# Redesigning a minibinder against a cytosolic protein from Bacillus

The target was a cytosolic protein from Bacillus.

Target sequence: MTLGQKFKRFMSNHTETSDEHPVSELKSHYYKSTNAQVFQALEAMLSGHASYQVTSVSAERGEISANISMPKKAFLVATVISIRPFETAVDFNVTTETALPTDFGYSEKTVFSLYDELDKQLPRIDRS

Starting binder sequence: EYIIYIKRKIYRILEKLKNRGDFEKVDKFIKYLYEIEEREYELEKAKNKGDYSAFIKTIVYFYSEYKKVMRIIKYELEEEKEQ

Structure prediction before any mutation:
């Protein structure tokens, strides 16, 4: 498989969040919390989930990575960055590890689930 | 690819900061440039292995770093407008 084919498959099986994302549910969530509070909540959420295996934690980079074993294999990297002391963004990047050219929305639904759970634990800044 | 695009944006911001003499922010963005280059090196290593899983994970790490840096850049530009 060529490098171009590998990249094309990646783009079809990848979901990311951003402030400008055209899908409103994939726009980055902000929390009225410190960087440390958000990072701690995120780390605890990922470490406590049976389907997730945390592979890397770096508070210095604001980065946590995990393998997802069920229902489909995927790889997740989450980032935490504060633009102000009590305005902290969380971004997710999820890629399904499949040989198929599409994951049929699995990575997207994974992000929805992660944000839903995080919103229950942290005071989200909601600016629809 | 993405590396060239983000390096160009960082260099343009560094030039503006140097012209204003804000060397504290210059040092901050130089650190971000080094972090991006570190991830670039790991991506090149993964390409040479031919392992799809390792390659994908390396891309996800790089993309996450890229998004973090771009958010910081956006915030710095917004503070400039408020002045």
């Amino acid at each position: 498989m060529t490098l171009g084919q590998k990249f094309k498959r990646f783009m079809s099986n990848h979901t990311e969040t951003s402030d400008e994302h055209p899908v409103s549910e994939l726009k980055s969530h902000y929390y009225k919390s410190t960087n440390a509070q958000v990072f701690q909540a995120l780390e605890a959420m990922l470490s406590g989930h049976a389907s997730y295996q945390v592979t890397s934690v770096s508070a210095e980079r604001g980065e946590i990575s995990a393998n997802i074993s069920m229902p489909k294999k995927a790889f997740l990297v989450a980032t935490v960055i504060s633009i102000r002391p009590f305005e902290t963004a969380v971004d997710f990047n999820v890629t399904t590890e499949t040989a198929l050219p599409t994951d049929f929305g699995y990575s997207e639904k994974t992000v929805f689930s992660l944000y839903d759970e995080l919103d229950k634990q942290l005071p989200r800044i909601d600016r629809s | 690819e993405y590396i060239i695009y983000i390096k160009r944006k960082i260099y343009r911001i560094l030039e503006k900061l140097k012209n204003r003499g804000d060397f504290e922010k210059v040092d901050k963005f130089i650190k971000y440039l080094y972090e991006i280059e570190e991830r670039e090196y790991e991506l090149e290593k993964a390409k040479n292995k031919g392992d799809y899983s390792a390659f994908i994970k390396t891309i996800v790490y790089f993309y996450s770093e890229y998004k973090k840096v771009m958010r910081i850049i956006k915030y710095e530009l917004e503070e400039e407008k408020e002045q």

All structures and outcomes here were predicted by computation, not measured, and real binding may differ.

## Step 1: I56L/Y63R

In the binder's third helix, I56 packed against target F10 and T95, while Y63 only grazed target E16. With I56L/Y63R, predicted affinity stayed about level, and the starting design remained the running best. L56 kept the same partners and R63 formed a salt bridge with E16, so an extra charge pair came with no net benefit.

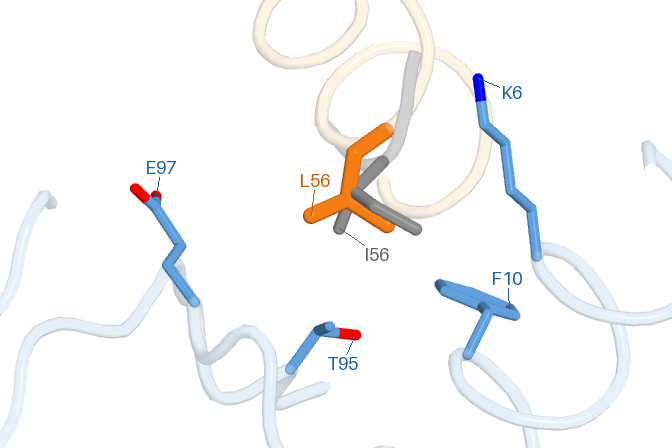
I56L is shown with the old side chain in gray, the new one in orange and target K6, F10, T95 and E97 in blue. Dashes in these pictures mark polar contacts in a single prediction; the text follows the consensus of the predictions, so the two can differ.

## Step 2: V60A/R71K

Binder V60 touched target F10, F75, V77 and N93. Farther along helix 3, R71 formed salt bridges with target D19 and D91, hydrogen-bonded to S28 and Y30, and lay against I81, I83 and A89.

V60A/R71K ranked better and became the running best. A60 retained F75, and its backbone hydrogen-bonded to N93, while K71 kept every partner except I83. Smaller side chains may have let the helix settle differently, though neither mutation was tested alone.

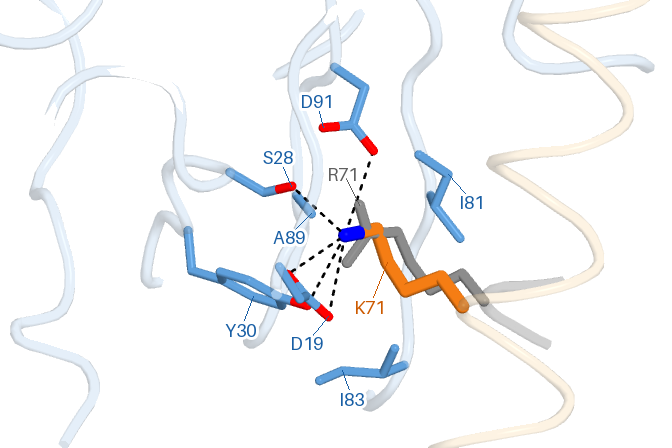
R71K is shown with target D19, S28, Y30, I81 and D91.

## Step 3: K47R

K47, in binder helix 2, rested against target L3. K47R left the ranking essentially unchanged and was not kept. Arginine made the same contact, probably because both side chains offer a hydrocarbon stem for a leucine to lean on.

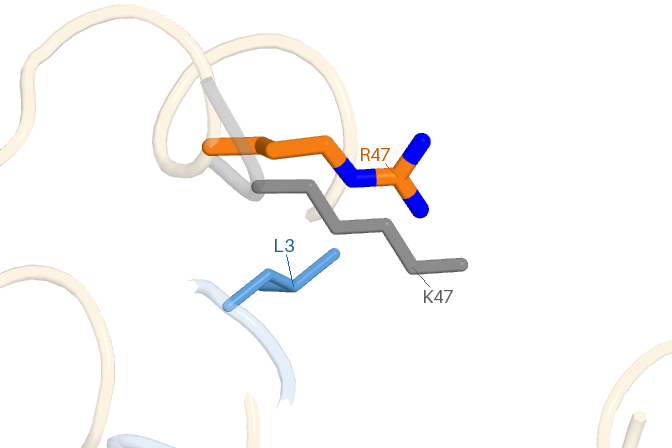
K47R appears beside target L3.

## Step 4: K57Y/S64L

Binder K57 lay against target F75, and S64 touched target V77 and hydrogen-bonded to T79. Predicted affinity fell sharply with K57Y/S64L, and the pair was dropped. The binder could no longer be placed reliably. Leucine lacks serine's hydroxyl and may have crowded the target's strands, but the tyrosine could also have been responsible.

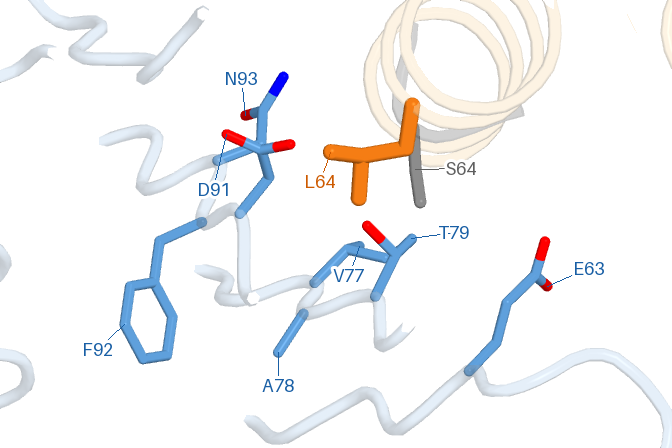
S64L is shown with target V77, T79, D91 and N93.

## Step 5: Y61G/K71E

Binder Y61 covered target E63, S65, F75 and V77, with a hydrogen bond to S65, while K71 paired with target D19 and D91. Y61G/K71E scored far below the running best. With its binding position uncertain, the reasons could only be inferred: glutamate would face two acids, and glycine would give up packing and tend to loosen the helix.

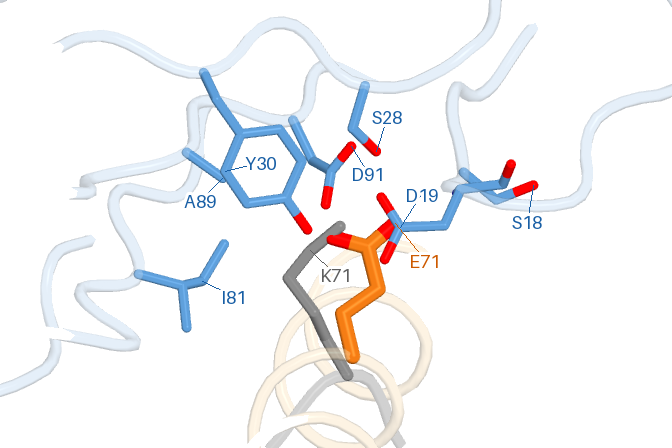
K71E is overlaid on the earlier pose, with target D19, S28, Y30 and D91.

## Step 6: F55Y/K74L

Near opposite ends of helix 3, F55 touched target L3, K6 and F7, and K74 formed salt bridges with target D19 and E20. F55Y/K74L ranked worse and was set aside. No dependable complex emerged. Losing a positive charge beside the acidic loop was a plausible cost, although the added hydroxyl at position 55 may have mattered too.

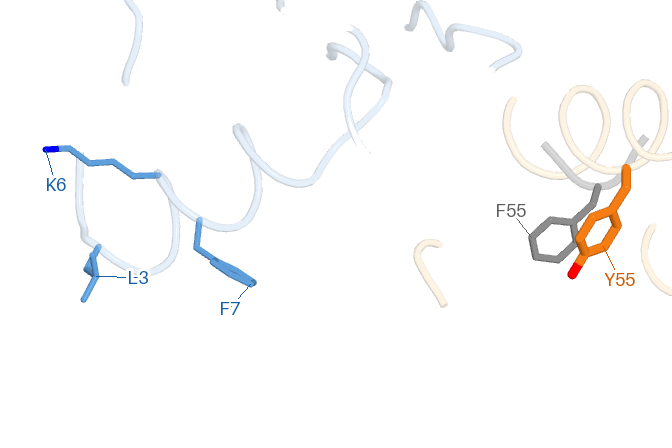
F55Y appears with target L3, K6 and F7.

## Step 7: Y63F

In the running best, binder Y63 leaned on target F10. Y63F made no appreciable difference to predicted affinity and was not retained. Phenylalanine reached target F7 and M11 as well as F10, suggesting that more nonpolar contact with this segment was worth little.

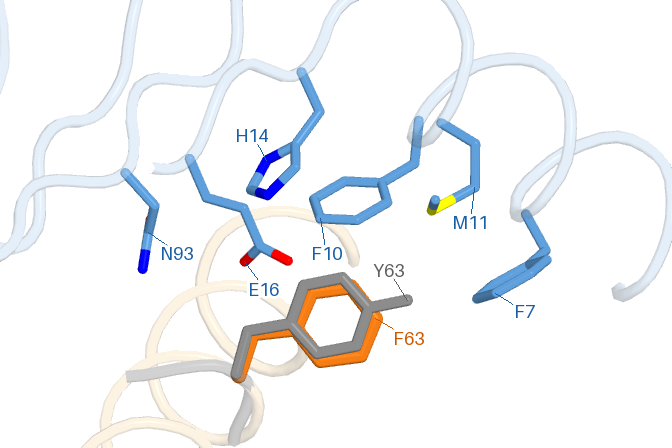
Y63F is shown with target F7, F10, M11 and E16.

## Step 8: F55K

The ring of binder F55 sat against L3, K6 and F7 near the target's amino terminus. Predicted affinity rose with F55K, which was carried forward.

The lysine found no lasting partner, and binder K47 and Y52 also lost contacts with that segment. Elsewhere, binder E65 gained a salt bridge with target R61, and Y75 gained hydrogen bonds to target D19 and Y30. Releasing the amino-terminal segment may have let helix 3 fit the rest of the site better.

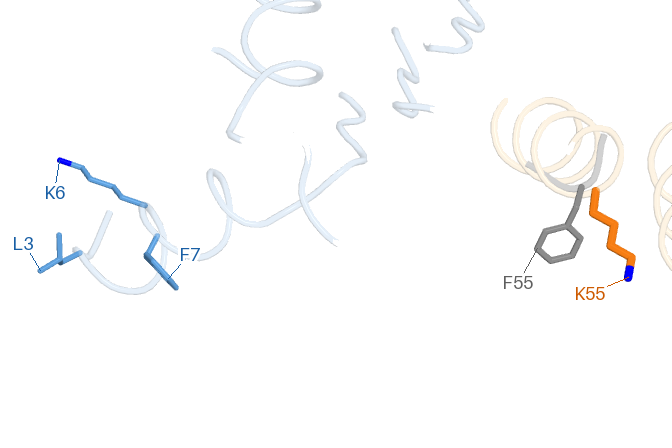
F55K appears with target L3, K6 and F7.

## Step 9: E38F/A60Y

E38 in helix 2 formed a salt bridge with target R61, and binder A60 touched target F75. E38F/A60Y ranked far worse and was discarded. The prediction settled on no clear arrangement. Phenylalanine could not replace the charge pair, and tyrosine may have been too large for alanine's space.

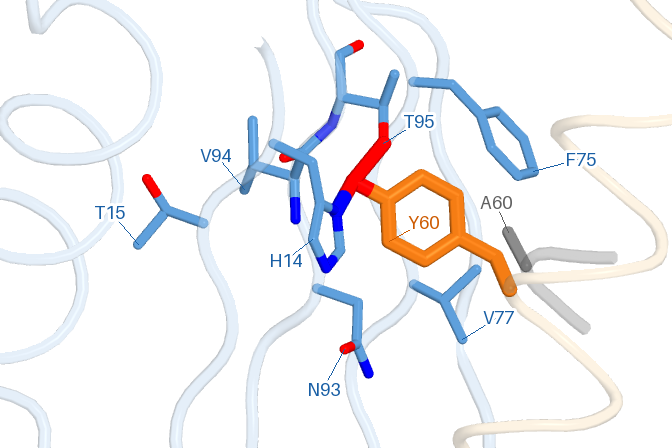
A60Y is shown with target F75, V77, N93 and T95.

## Step 10: K31N/Y75E

Binder K31 hydrogen-bonded to the backbone of target E60. Binder Y75 hydrogen-bonded to target D19, Y30 and R127 and rested on I83. Predicted affinity fell steeply with K31N/Y75E, and the running best stood. The complex was too uncertain to read, but glutamate would lose the ring's packing and might repel D19, while asparagine might not reach E60.

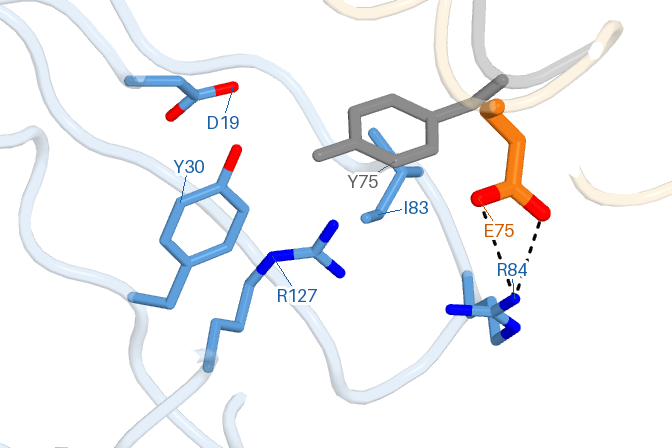
Y75E appears with target D19, Y30, I83 and R127.

## Step 11: R39H/S64L

Binder R39 paired with target E63 but also lay near the positive target R61, and binder S64 touched target V77. R39H/S64L scored far below the running best and had no reliable placement. Both variants containing S64L had now fared badly, which suggested limited room at position 64 without isolating it as the cause.

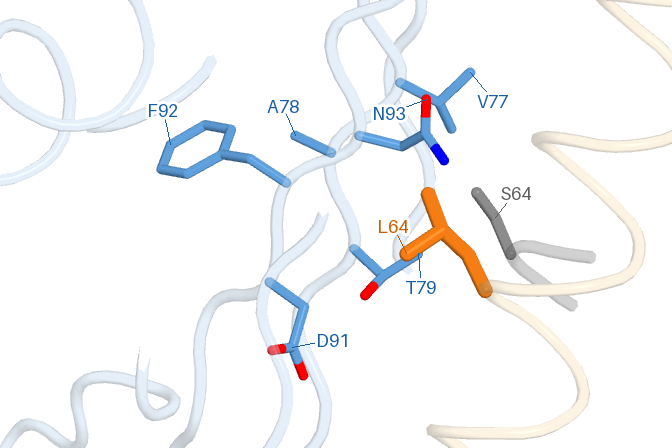
S64L is shown with target V77, T79, D91 and N93.

## Step 12: K57Q

Binder K57 hydrogen-bonded to target N67 and lay along target F75. K57Q ranked about the same and was not adopted. Glutamine preserved both contacts and added a hydrogen bond to target E97, so a long polar side chain seemed sufficient without the charge.

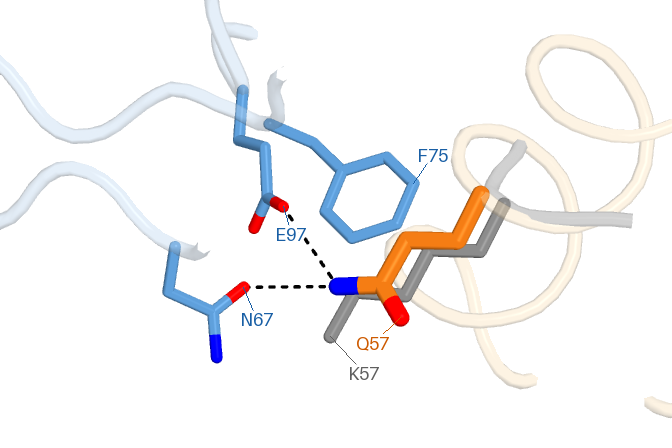
K57Q appears with target N67, F75 and E97.

## Step 13: R39L/Y75F

Binder R39 formed a salt bridge with target E63, and Y75 hydrogen-bonded to target D19, Y30 and R127. R39L/Y75F ranked far worse than the running best. No trustworthy geometry resulted. Phenylalanine kept the ring but lacked the hydroxyl, a likely loss, although removing the charge at position 39 could have contributed.

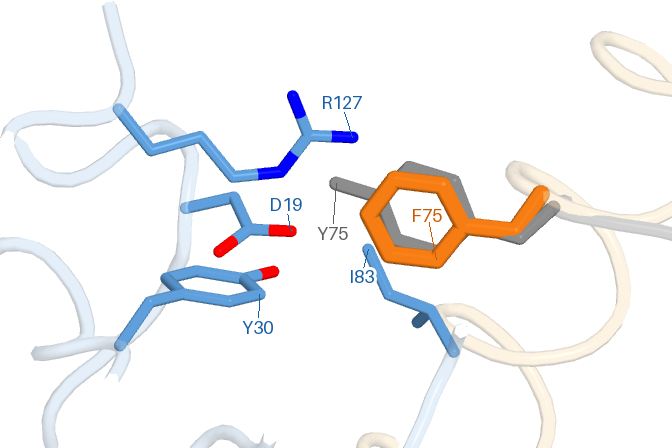
Y75F is shown with target D19, Y30, I83 and R127.

## Step 14: E35A/E65Q

Two binder glutamates met target R61: E35 packed against it, and E65 formed a salt bridge with it while lying near target E63. With E35A/E65Q, predicted affinity fell, so both glutamates stayed. A35 had no stable contact, while Q65 touched R61 and hydrogen-bonded to E63. Binder S64 and K68 also gained contacts, but these apparently did not make up for losing negative charge around R61.

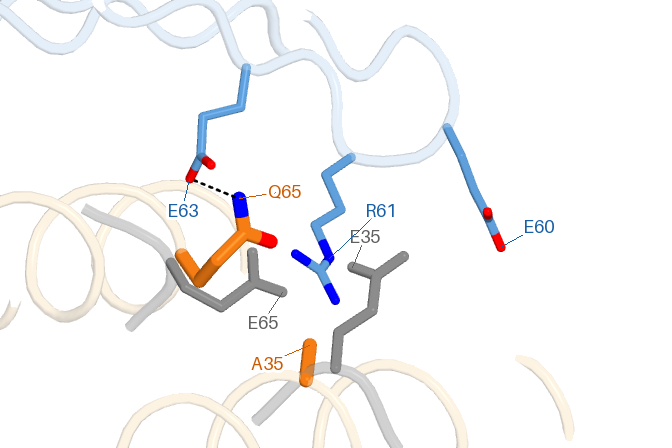
E65Q and E35A appear with target E60, R61 and E63.

## Step 15: I56M/I72L

Binder I56 touched target T95, and I72 touched target I81. I56M/I72L scored above the running best and replaced it. M56 spanned target F75, T95 and E97, L72 stayed on I81, and the backbone of binder E35 gained a hydrogen bond to target R61. Methionine's longer, flexible chain may have suited this strand surface, though its share of the gain could not be separated from leucine's.

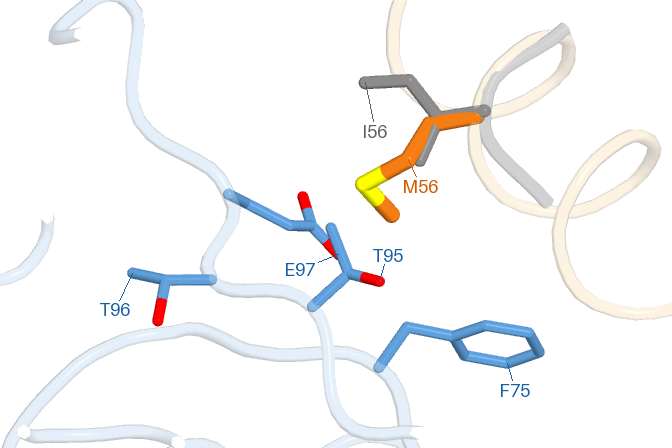
I56M is shown with target F75, T95, T96 and E97.

## Step 16: R39D/Y61I

Binder R39 still paired with target E63 beside the like-charged target R61, and binder Y61 covered target E63, S65, F75 and V77. Predicted affinity rose with R39D/Y61I, and both mutations were kept. D39 formed a salt bridge with R61, whereas I61 retained only F75. Turning repulsion from R61 into attraction may have outweighed the lost tyrosine contacts, or isoleucine may itself have fitted better.

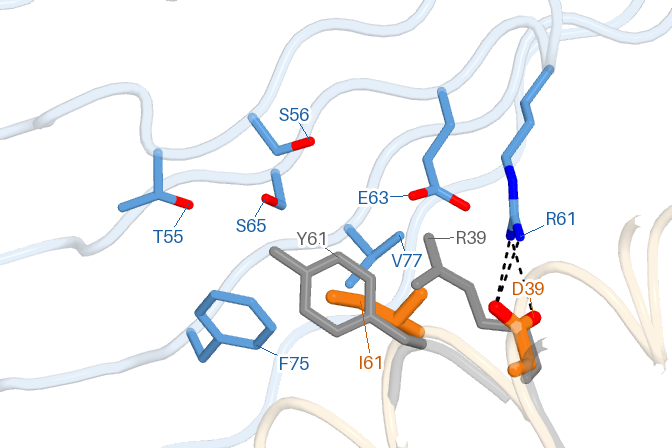
Y61I and R39D appear with target R61, E63, S65, F75 and V77.

## Step 17: I59K/Y63D

Binder I59 had no persistent target contact by now, while Y63 packed against and hydrogen-bonded to target E16. I59K/Y63D ranked better and became the running best. K59 also lacked a partner, D63 sat near the like-charged E16, and binder D39 now lay close to target E63. These contacts did not explain the gain.

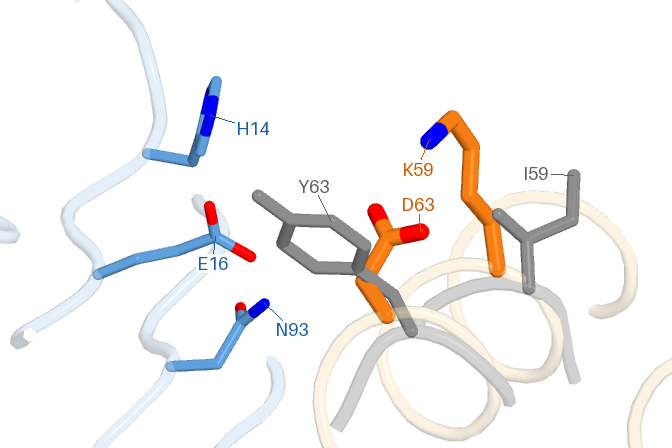
Y63D and I59K are shown with target H14, E16 and N93.

## Step 18: I61L/E65D

Binder I61 rested on target F75, and E65 paired with target R61. I61L/E65D scored far below the running best. L61 touched target V77 instead, and binder M56 also lost F75. D65 lost the salt bridge yet remained near target E63. Both mutations preserved chemical class, so side-chain shape, reach or both probably mattered.

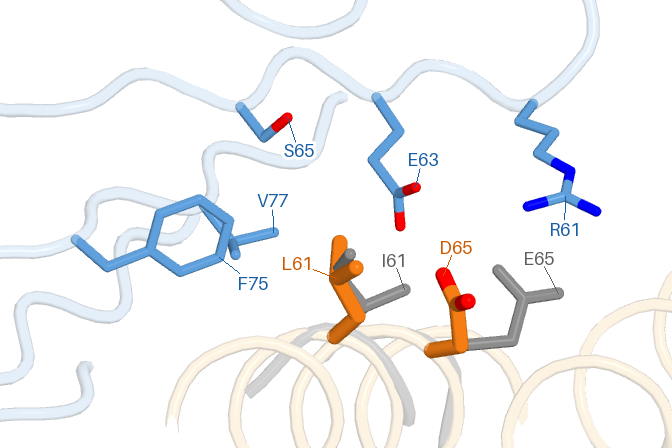
I61L and E65D appear with target R61, E63, F75 and V77.

## Step 19: D39E/K74F

Binder D39 formed a salt bridge with target R61, as K74 did with target D19 and E20. Predicted affinity fell a long way with D39E/K74F, and the pair was rejected. E39 kept R61, but F74 made no lasting contact, binder E65 lost its bridge to R61, and binder K68 left target T79. As in step 6, removing the lysine beside the acidic loop was a likely cost, though the longer acid may also have disturbed the pairing around R61.

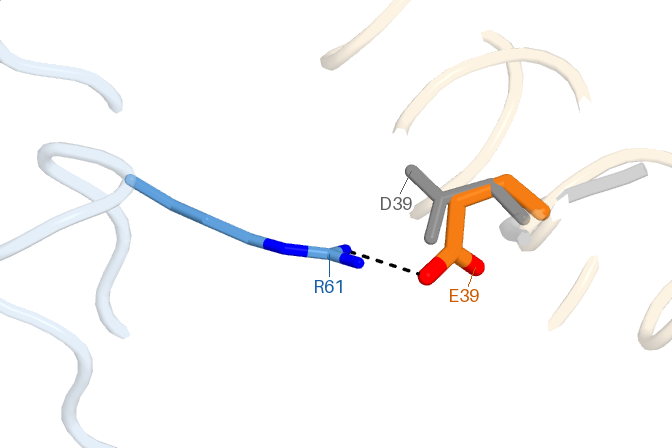
D39E is shown beside target R61.

## The resulting design and what the target wanted

The best design came from step 17 and ranked far better than the start, with a confidently predicted interface. It carried R39D/F55K/I56M/I59K/V60A/Y61I/Y63D/R71K/I72L.

Final binder sequence: EYIIYIKRKIYRILEKLKNRGDFEKVDKFIKYLYEIEEDEYELEKAKNKGDYSAKMKTKAIFDSEYKKVMKLIKYELEEEKEQ

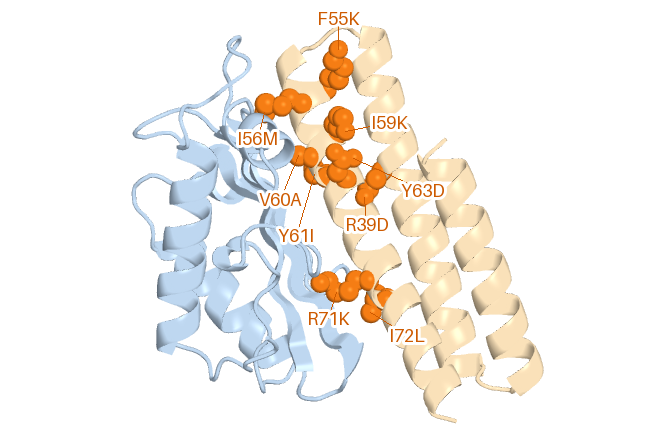
The final complex is shown with the target in pale blue, the binder in pale orange and the mutated side chains as orange spheres.

The predictions favored an interface carried by binder helix 3, with nonpolar side chains fitted to the target's strands: M56, A60 and I61 around target F75, and L72 on target I81. Small residues suited positions 60 and 64, and position 57 accepted lysine or glutamine beside target N67.

They also favored two regions of complementary charge. Binder K67, K71 and K74 met target E16, D19, E20 and D91, with binder Y75 hydrogen-bonding alongside. Around target R61, the preference was for acids: E35, E38 and D39 from helix 2, and E65 from helix 3.

Because most mutations came in pairs, the lessons for single positions remained tentative. The predictions argued against bulk at binder positions 60 and 64, losing positive charge at 71 or 74, replacing tyrosine at 75, and shortening or neutralizing E65. Packing against the target's amino-terminal segment appeared dispensable, since predicted affinity rose when F55K alone gave up much of it.